# Reading an antibody interface on a DUF5666 protein

The starting design is an antibody Fv modelled against a DUF5666 domain-containing protein from Actinomadura. Every structure and binding effect here is a computed estimate, and none has been measured.

Target: MKRKDGFHLATWQRGKITAVSATGVTVRSDDGVSWTWTSDGKTRVRKNGEKSSLKGLASGDQVLVAGERSGGTRTARLIRVPKHR

Starting design: VH: EVQLQESGPSLVKPSQTLSLTCSVTGDSFFLIFRSWIRKFPGNKLEYMGYILDEDDIFYHPSLKSRISITRDTSKNQYYLQLNSVTTEDTATYYCASGDLDVWGAGTTVTVSS VL: DIVLTQSPATLSVTPGDSVSLSCRASQSVDKKLHWYQQKSHESPRLLIKYATERDSGIPSRFSGSGSGTDFTLSINSVETEDFGMYFCQQLETDLPTFGGGTKLEIK

The predicted pose of the binder on its target:
Amino acid sequence: MKRKDGFHLATWQRGKITAVSATGVTVRSDDGVSWTWTSDGKTRVRKNGEKSSLKGLASGDQVLVAGERSGGTRTARLIRVPKHR
Amino acid sequence: EVQLQESGPSLVKPSQTLSLTCSVTGDSFFLIFRSWIRKFPGNKLEYMGYILDEDDIFYHPSLKSRISITRDTSKNQYYLQLNSVTTEDTATYYCASGDLDVWGAGTTVTVSS
Amino acid sequence: DIVLTQSPATLSVTPGDSVSLSCRASQSVDKKLHWYQQKSHESPRLLIKYATERDSGIPSRFSGSGSGTDFTLSINSVETEDFGMYFCQQLETDLPTFGGGTKLEIK
């Protein structure tokens, strides 16, 4: 499973960024499901082992996103592009 | 419900390696920062480093040459190794997680001959 | 490194007094500033997260304010269980740093 909503607030998704906006990202996992994640001032963005921002993310980036879900909203706490492969 | 607990020796001799374990209950290791912090005599707190996973580990620059933070997710544990200790490494060592919102109880380590 | 300077170093008060503790950062940390209480022989306890948000279970007499470089922890009507050390901590960078602490003690 490339996605999980769970009791531990370990709501997460692994996939490819398909859209980046000023307020978040949309990620498609390998099973074809897309989730939109809201970003705020508490969201950490890490790219290649370094601090980054939404502006540092691009469509096509492979990502791991973890955060919280409240109602129908997924709020990212961590957006991570792993180091080179 | 998240609980962290440090374990390890309370006395270490100079030049030896300090090894501590943090046992975690009630939480996942997936994409959660796991930190080590120490408090010196005199109430000074120093952030030592974190592990997010094997590809994202950070160490305090002053410790980088002698610190190692690792984890074993199958045991729900992460570890601190601090090599070549001196009396200046005498401190209470804490593990903490996330944005340092959950802390262990701390373990006091004395470095002395 | 971001240096956090706390003042005063010690604050002596009588229960019932209202107090303010200062934390100043050497550069902006936006709202990425936490406040902790640490009593003798205990681990740090998170009080205020992100400058203004009380952590779960923290009494309403604790409040935080500020953004950027100037931050304040306020305790309205200090109770006897409030005496101890108070630390601020920034999480803007990969190297979190702590202030030197303010000791709140009984007069």
């Amino acid at each position: 499973m490339k996605r999980k909503d769970g009791f531990h607030l370990a709501t997460w998704q692994r996939g490819k960024i398909t859209a980046v906006s000023a307020t978040g990202v949309t990620v498609r996992s390998d099973d074809g499901v897309s989730w939109t994640w809201t970003s705020d001032g508490k969201t950490r963005v890490r790219k290649n082992g370094e601090k980054s921002s939404l502006k540092g993310l691009a469509s096509g980036d492979q990502v791991l996103v973890a955060g919280e879900r409240s109602g129908g909203t997924r709020t990212a706490r961590l957006i991570r592009v792993p180091k080179h492969r | 419900e998240v609980q962290l607990q440090e374990s390890g020796p309370s006395l270490v001799k100079p030049s030896q390696t300090l090894s501590l374990t943090c046992s975690v209950t009630g939480d996942s290791f997936f994409l959660i920062f796991r930190s080590w912090i120490r408090k010196f005599p005199g109430n000074k707190l120093e952030y030592m480093g974190y592990i997010l996973d094997e590809d994202d580990i950070f160490y305090h620059p002053s410790l980088k040459s002698r610190i190692s933070i690792t984890r074993d997710t199958s045991k729900n544990q992460y570890y601190l190794q601090l090599n070549s200790v001196t009396t200046e490494d005498t401190a209470t060592y804490y593990c903490a997680s996330g944005d340092l919102d959950v802390w262990g109880a701390g373990t006091t380590v004395t470095v002395s001959s | 490194d971001i240096v956090l300077t706390q003042s005063p170093a010690t604050l002596s008060v009588t229960p019932g007094d209202s107090v303010s503790l200062s934390c100043r950062a050497s550069q902006s940390v936006d709202k990425k500033l936490h406040w902790y209480q640490q009593k003798s022989h205990e681990s740090p306890r998170l009080l205020i997260k992100y400058a203004t948000e009380r952590d779960s279970g923290i009494p309403s007499r604790f409040s935080g304010s500020g953004s950027g470089t100037d931050f304040t922890l306020s305790i309205n009507s200090v109770e006897t269980e409030d005496f101890g050390m108070y630390f601020c901590q920034q999480l803007e960078t990969d190297l979190p740093t702590f202030g030197g602490g303010t000791k709140l003690e009984i007069k």

Binder residues are marked HC (heavy chain) or LC (light chain), and unmarked residues are the target's. Numbering is sequential along each chain.

The Fv sits across strands bearing both hydrophobic and basic side chains. In CDR-H1, HC Phe30 rests on Trp12, HC Leu31 on Leu64, Ala66 and Leu78, and HC Phe33 on Arg44, Arg46 and Leu78. Around them, acidic binder residues pair with Arg44, Arg46, Arg80 and the loop residues Lys42 and Lys51.

## 1. HC Y50H + LC E92P

HC Tyr50 hydrogen-bonds to Arg46, while LC Glu92 holds Lys51 through a salt bridge and a backbone hydrogen bond. Can histidine and proline take over?

Prediction: The variant is a far poorer predicted binder than the start, with no reliable placement. Histidine may fall short of Arg46, and proline has neither a charge nor a backbone NH.

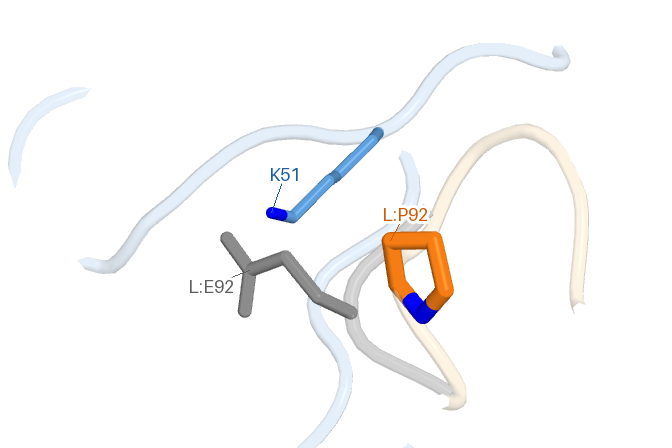
LC E92P near Lys51, overlaid on the earlier pose, with the old side chain gray, the new one orange and target residues blue. Here and below, any dashes link polar atoms that lie close in one sampled model; the discussion ignores those that don't recur across predictions.

## 2. HC L31K + HC D53W

HC Leu31 lies on Leu64, Ala66 and Leu78, and HC Asp53 pairs with Arg80. What do lysine and tryptophan do here?

Prediction: A large predicted loss, with the docking uncertain. Putting charge on a hydrophobic patch and removing a salt bridge could each be costly.

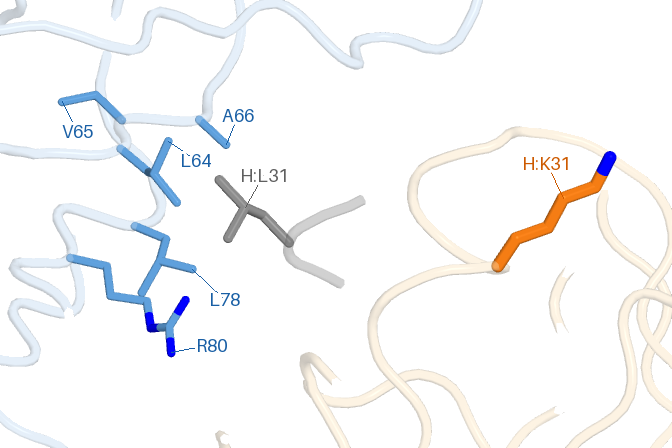
HC L31K overlaid on the earlier pose, near Leu64, Ala66 and Leu78.

## 3. HC L31M + LC P96Y

HC Leu31 covers that same patch, while LC Pro96 has no stable contact. How do methionine and tyrosine compare?

Prediction: The variant outperforms the start in silico and becomes the running best. HC Met31 keeps leucine's partners, and LC Tyr96 hydrogen-bonds to Arg44. Either the flexible methionine or the added bond might explain it.

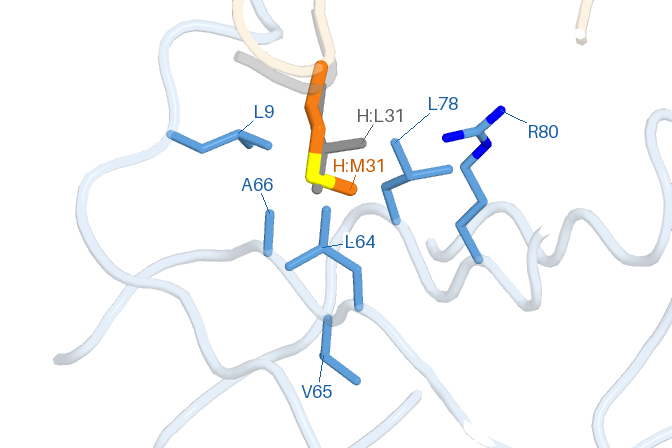
HC L31M among Leu64, Ala66, Leu78 and Arg80.

## 4. HC D56Y + HC G98S

HC Asp56 pairs with Arg46 and rests against Gly49, and HC Gly98 grazes Phe7. What if both grow?

Prediction: The pair is predicted to be strongly deleterious, and no dependable pose emerges. Arg46 loses a charged partner, and serine may crowd CDR-H3.

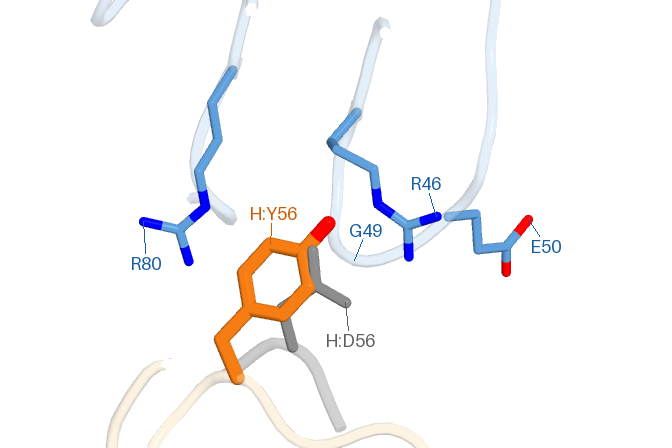
HC D56Y overlaid on the earlier pose, near Arg46 and Gly49.

## 5. HC D99N + HC D101G

HC Asp99 forms a salt bridge with Arg44, and HC Asp101 hydrogen-bonds to the Gly6 backbone. Does CDR-H3 need these acids?

Prediction: The variant falls far below the running best in silico and cannot be placed confidently. Asparagine keeps aspartate's shape, but losing both charges probably matters against so basic a surface.

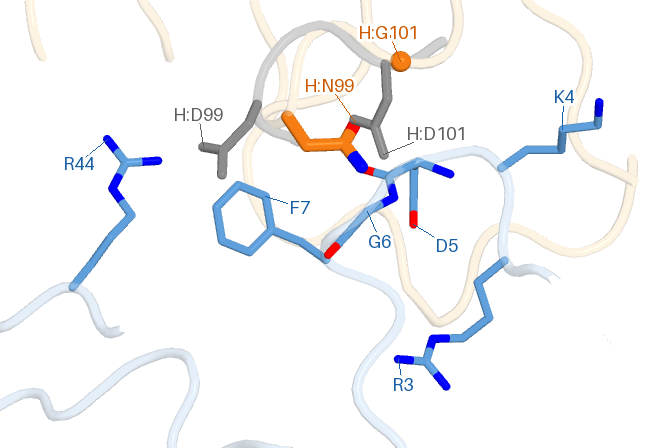
HC D99N + HC D101G overlaid on the earlier pose, near Gly6 and Arg44.

## 6. HC D55F + HC G98A

HC Asp55 pairs with Arg85, and HC Gly98 only brushes Phe7. Do nonpolar replacements suit them?

Prediction: This is a much poorer predicted binder, with an unresolved pose. The missing acid may be responsible, or the loop may need glycine's flexibility.

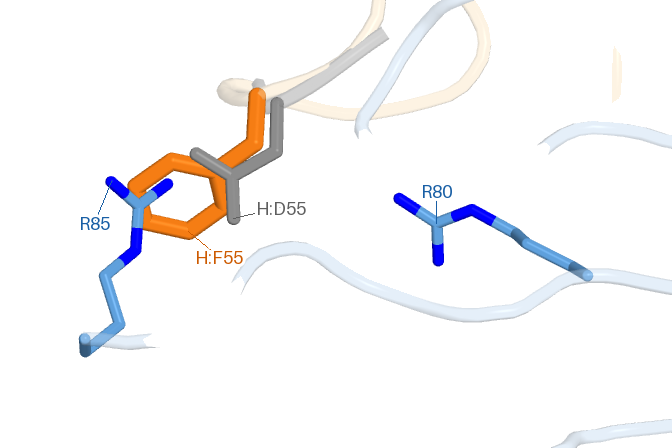
HC D55F overlaid on the earlier pose, near Arg80 and Arg85.

## 7. HC I32T + LC Y96D

HC Ile32 has no lasting contact, while LC Tyr96 hydrogen-bonds to Arg44. What follows from threonine and aspartate?

Prediction: A predicted gain, and both changes join the running best. Neither new residue touches the target steadily, though HC Met31 now also lies against Arg80. Subtle loop repositioning or added negative charge could help, but the contacts leave the cause open.

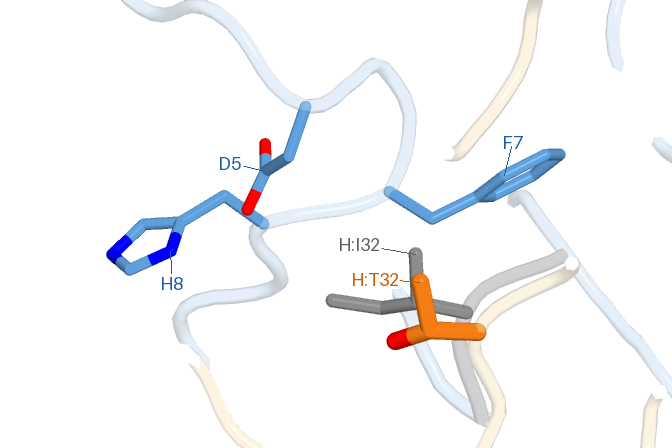
HC I32T with Asp5, Phe7 and His8.

## 8. HC F30V + HC D53Y

HC Phe30 now rests on Trp12 and Leu64, and HC Asp53 pairs with Arg80. Will valine and tyrosine serve?

Prediction: The variant badly underperforms the running best in silico, with no trustworthy pose. Valine probably covers too little surface, and tyrosine cannot offset arginine's charge.

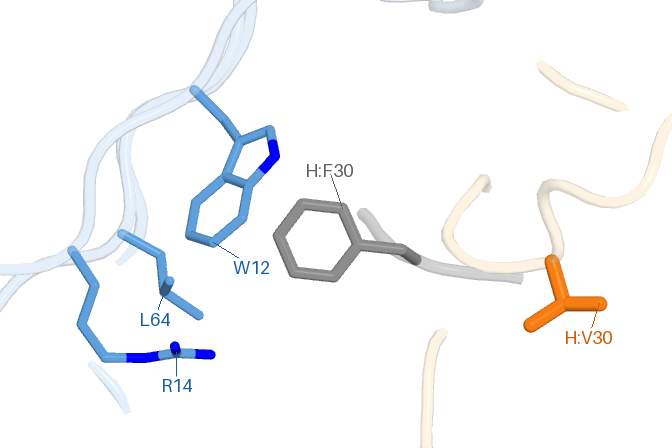
HC F30V overlaid on the earlier pose, near Trp12 and Leu64.

## 9. HC D99S + HC D101L

HC Asp99 pairs with Arg44, while HC Asp101 now just skims Arg3, Lys4 and Gly6. How do serine and leucine fare?

Prediction: They are predicted to be deleterious. The pose shifts, HC Ser99 hydrogen-bonds to Arg44, and HC Leu101 finds no steady partner. A neutral bond may only partly replace the salt bridge.

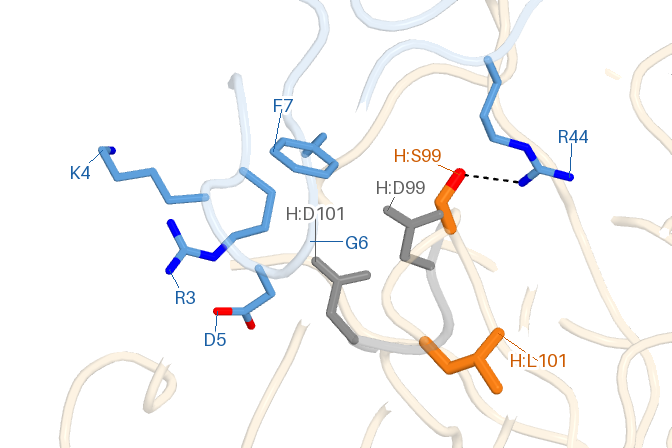
HC D99S + HC D101L with Arg3, Lys4, Gly6 and Arg44.

## 10. HC D53Q + HC D101Q

HC Asp53 pairs with Arg80, and HC Asp101 lies lightly against the target's N-terminal loop. Can amides stand in for acids?

Prediction: The predicted loss is large. HC Gln53 merely leans on Arg80, and HC Gln101 makes no stable contact. In the shifted pose, HC Asp55 takes up Arg80 and the Lys83 backbone, while HC Met31 leaves Val65. That rearrangement apparently cannot compensate.

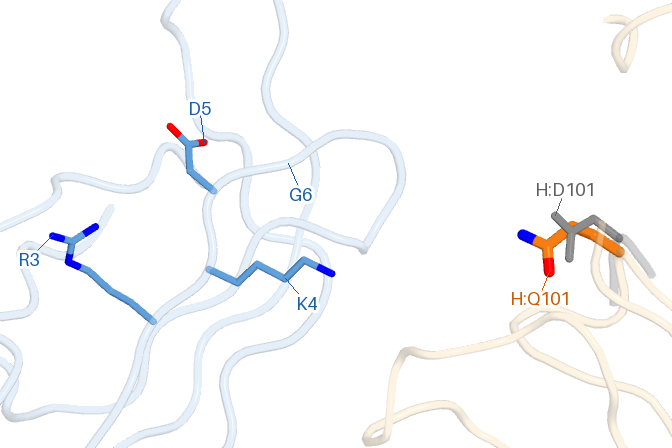
HC D101Q with Arg3, Lys4 and Gly6.

## 11. HC F33Y + LC D96Y

HC Phe33 lies against Arg44, Arg46 and Leu78, while LC Asp96 has no steady contact. What does tyrosine bring to each?

Prediction: The pair is predicted to be neutral, so the running best stays. The pose moves, HC Tyr33 keeps Arg44 and Leu78 but loses Arg46, and LC Tyr96 regains its Arg44 hydrogen bond. These effects may cancel.

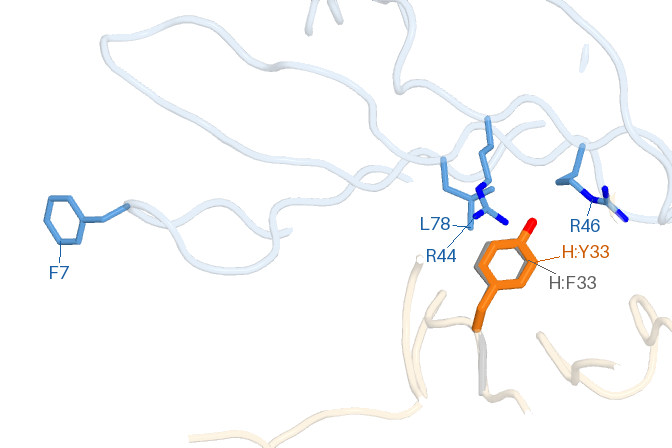
HC F33Y with Arg44, Arg46 and Leu78.

## 12. HC Y50V + HC G98V

HC Tyr50 hydrogen-bonds to Arg46, and HC Gly98 now has no regular partner. Does valine fit at both?

Prediction: The variant is a far poorer predicted binder whose placement is uncertain. Valine cannot supply tyrosine's bond, and its branching may strain CDR-H3.

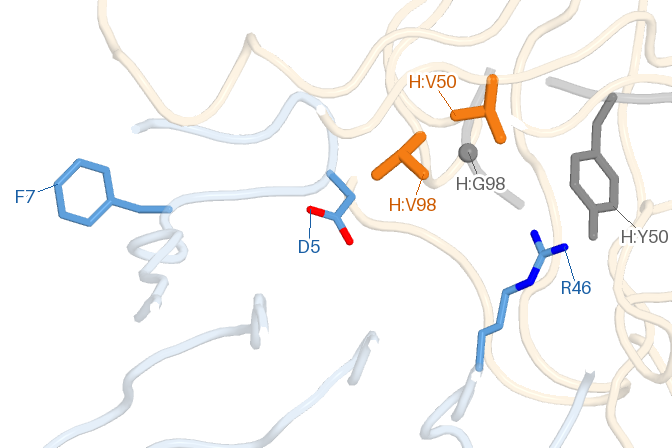
HC G98V + HC Y50V with Phe7 and Arg46.

## 13. HC D56S + HC D101H

HC Asp56 engages Arg46 and Gly49, while HC Asp101 grazes Arg3, Lys4 and Gly6. Are serine and histidine suitable substitutes?

Prediction: They underperform heavily in silico, giving no convincing pose. Small serine avoids tyrosine's bulk at HC position 56, so lost charge is a plausible common thread.

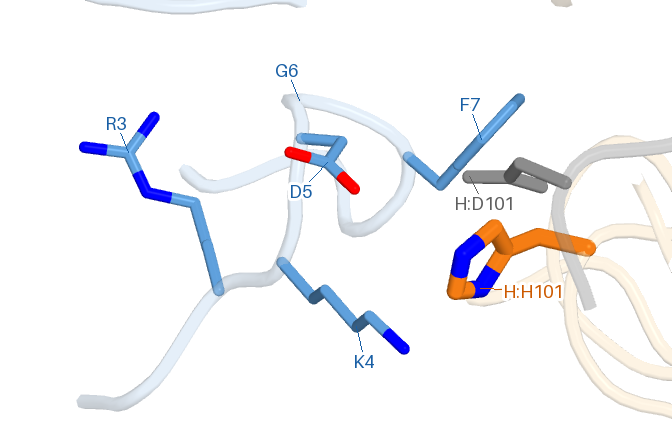
HC D101H with Arg3, Lys4 and Gly6.

## 14. HC D55G + LC E53R

HC Asp55 now rests on Lys83, and LC Glu53 pairs with Lys42. What happens with glycine and arginine?

Prediction: A steep predicted loss, without a settled pose. Arginine probably repels Lys42, while glycine removes another acid.

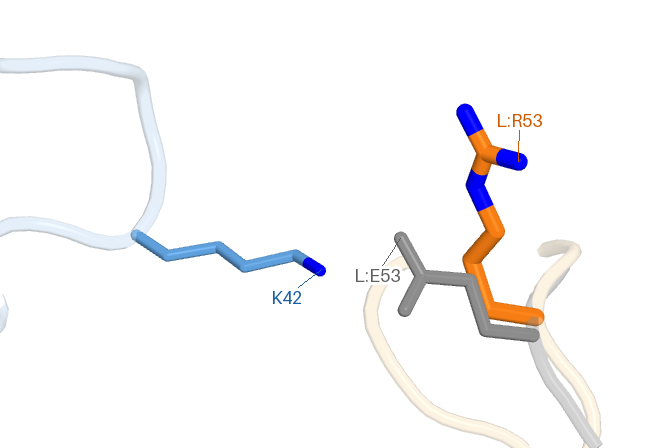
LC E53R overlaid on the earlier pose, near Lys42.

## 15. HC F30S + LC S56A

HC Phe30 covers Trp12 and Leu64, while LC Ser56 has no consistent contact. What do smaller side chains do?

Prediction: The changes are predicted to be strongly deleterious. HC Ser30 loses steady contact, LC Ala56 brushes Lys4, and the shifted pose takes HC Met31 off Val65 and Ala66. The ring may brace its neighbour's packing.

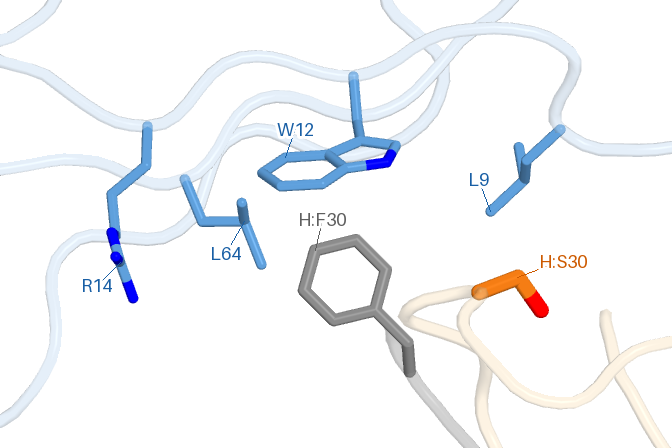
HC F30S with Trp12 and Leu64.

## 16. HC F30L + HC D53E

HC Phe30 contacts Trp12 and Leu64, and HC Asp53 pairs with Arg80. Is keeping the same chemical class enough?

Prediction: This is a poorer predicted binder. The pose shifts, HC Leu30 keeps only Trp12, and HC Glu53 touches Arg80 without a salt bridge. HC Asp55 instead engages Arg80 and the Lys83 backbone. Shape and length seem to matter alongside chemistry.

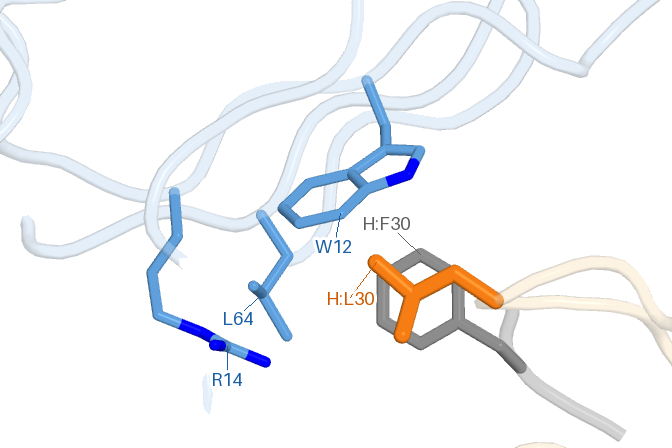
HC F30L with Trp12 and Leu64.

## 17. HC F30Y + LC K32R

HC Phe30 sits on Trp12 and Leu64, and LC Lys32 lies near the like-charged Lys51. How do tyrosine and arginine compare?

Prediction: The variant underperforms sharply in silico. LC Arg32 hydrogen-bonds to the Gly41 and Thr43 backbone, but the pose moves, HC Tyr30 only grazes Trp12, Arg14 and Leu64, and HC Met31 loses Arg80. Either change could be displacing the hydrophobic contacts.

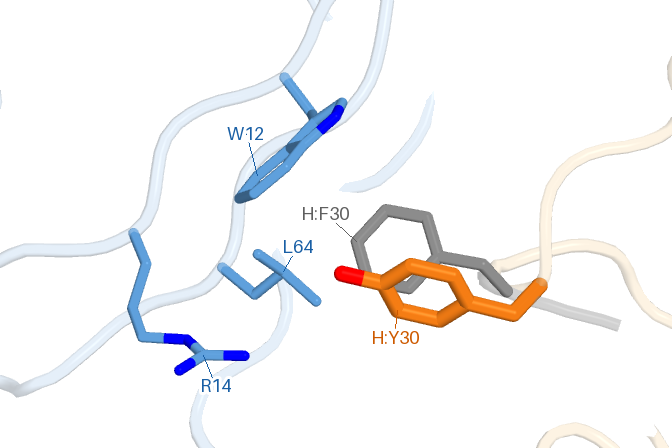
HC F30Y with Trp12, Arg14 and Leu64.

## 18. HC S28P + HC M31L

HC Ser28 has no stable contact, while HC Met31 spans Leu64, Val65, Ala66, Leu78 and Arg80. What comes of adding proline and restoring leucine?

Prediction: A large predicted loss. HC Pro28 finds no steady partner, and HC Leu31 reaches only Leu64 and Leu78. As the pose shifts, HC Phe33 leaves Leu78 and HC Leu52 leaves Arg80. Leucine's shorter reach or a stiffened loop could be responsible.

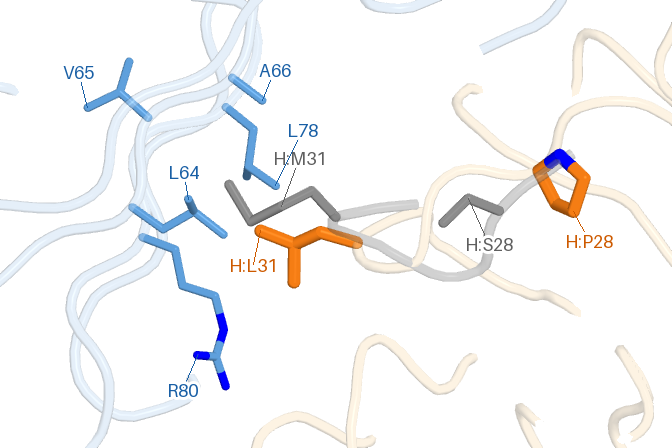
HC M31L + HC S28P with Leu64, Val65, Ala66, Leu78 and Arg80.

## What this target wants

The overall best is variant 7, carrying HC L31M + HC I32T + LC P96D relative to the start. It is a far better predicted binder than the starting design, with a moderately confident interface.

Final design: VH: EVQLQESGPSLVKPSQTLSLTCSVTGDSFFMTFRSWIRKFPGNKLEYMGYILDEDDIFYHPSLKSRISITRDTSKNQYYLQLNSVTTEDTATYYCASGDLDVWGAGTTVTVSS VL: DIVLTQSPATLSVTPGDSVSLSCRASQSVDKKLHWYQQKSHESPRLLIKYATERDSGIPSRFSGSGSGTDFTLSINSVETEDFGMYFCQQLETDLDTFGGGTKLEIK

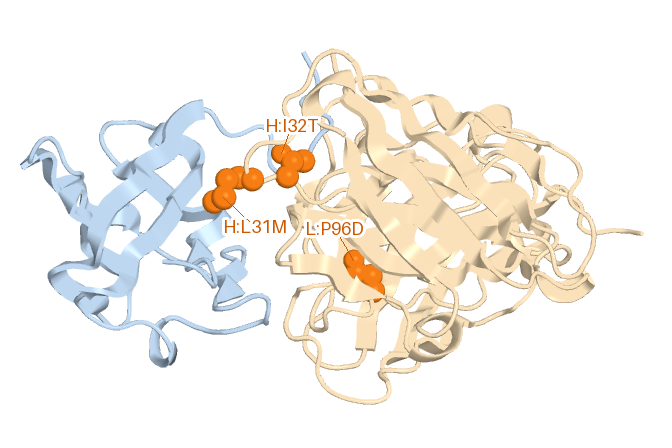
The final complex, with the target pale blue, the binder pale orange and side chains that differ from the start as orange spheres.

Because changes came in pairs, individual preferences remain inferences. The predictions favor a hydrophobic centre: HC Phe30 on Trp12 and Leu64, flexible HC Met31 across the patch between Leu64 and Leu78, and an aromatic ring at HC position 33 against Arg44 and Leu78.

Around it, they favor acids facing the target's bases: HC Asp53 at Arg80, HC Asp99 at Arg44, LC Glu53 at Lys42, LC Glu92 at Lys51, and HC Asp56 and LC Asp94 at Arg46, supported by HC Tyr50. They also favor keeping HC Asp55, HC Asp101 and HC Gly98.

The changes to avoid, by these predictions, are neutralizing or reversing those acids, putting charge on the hydrophobic patch, and replacing HC Phe30, even with a similar residue.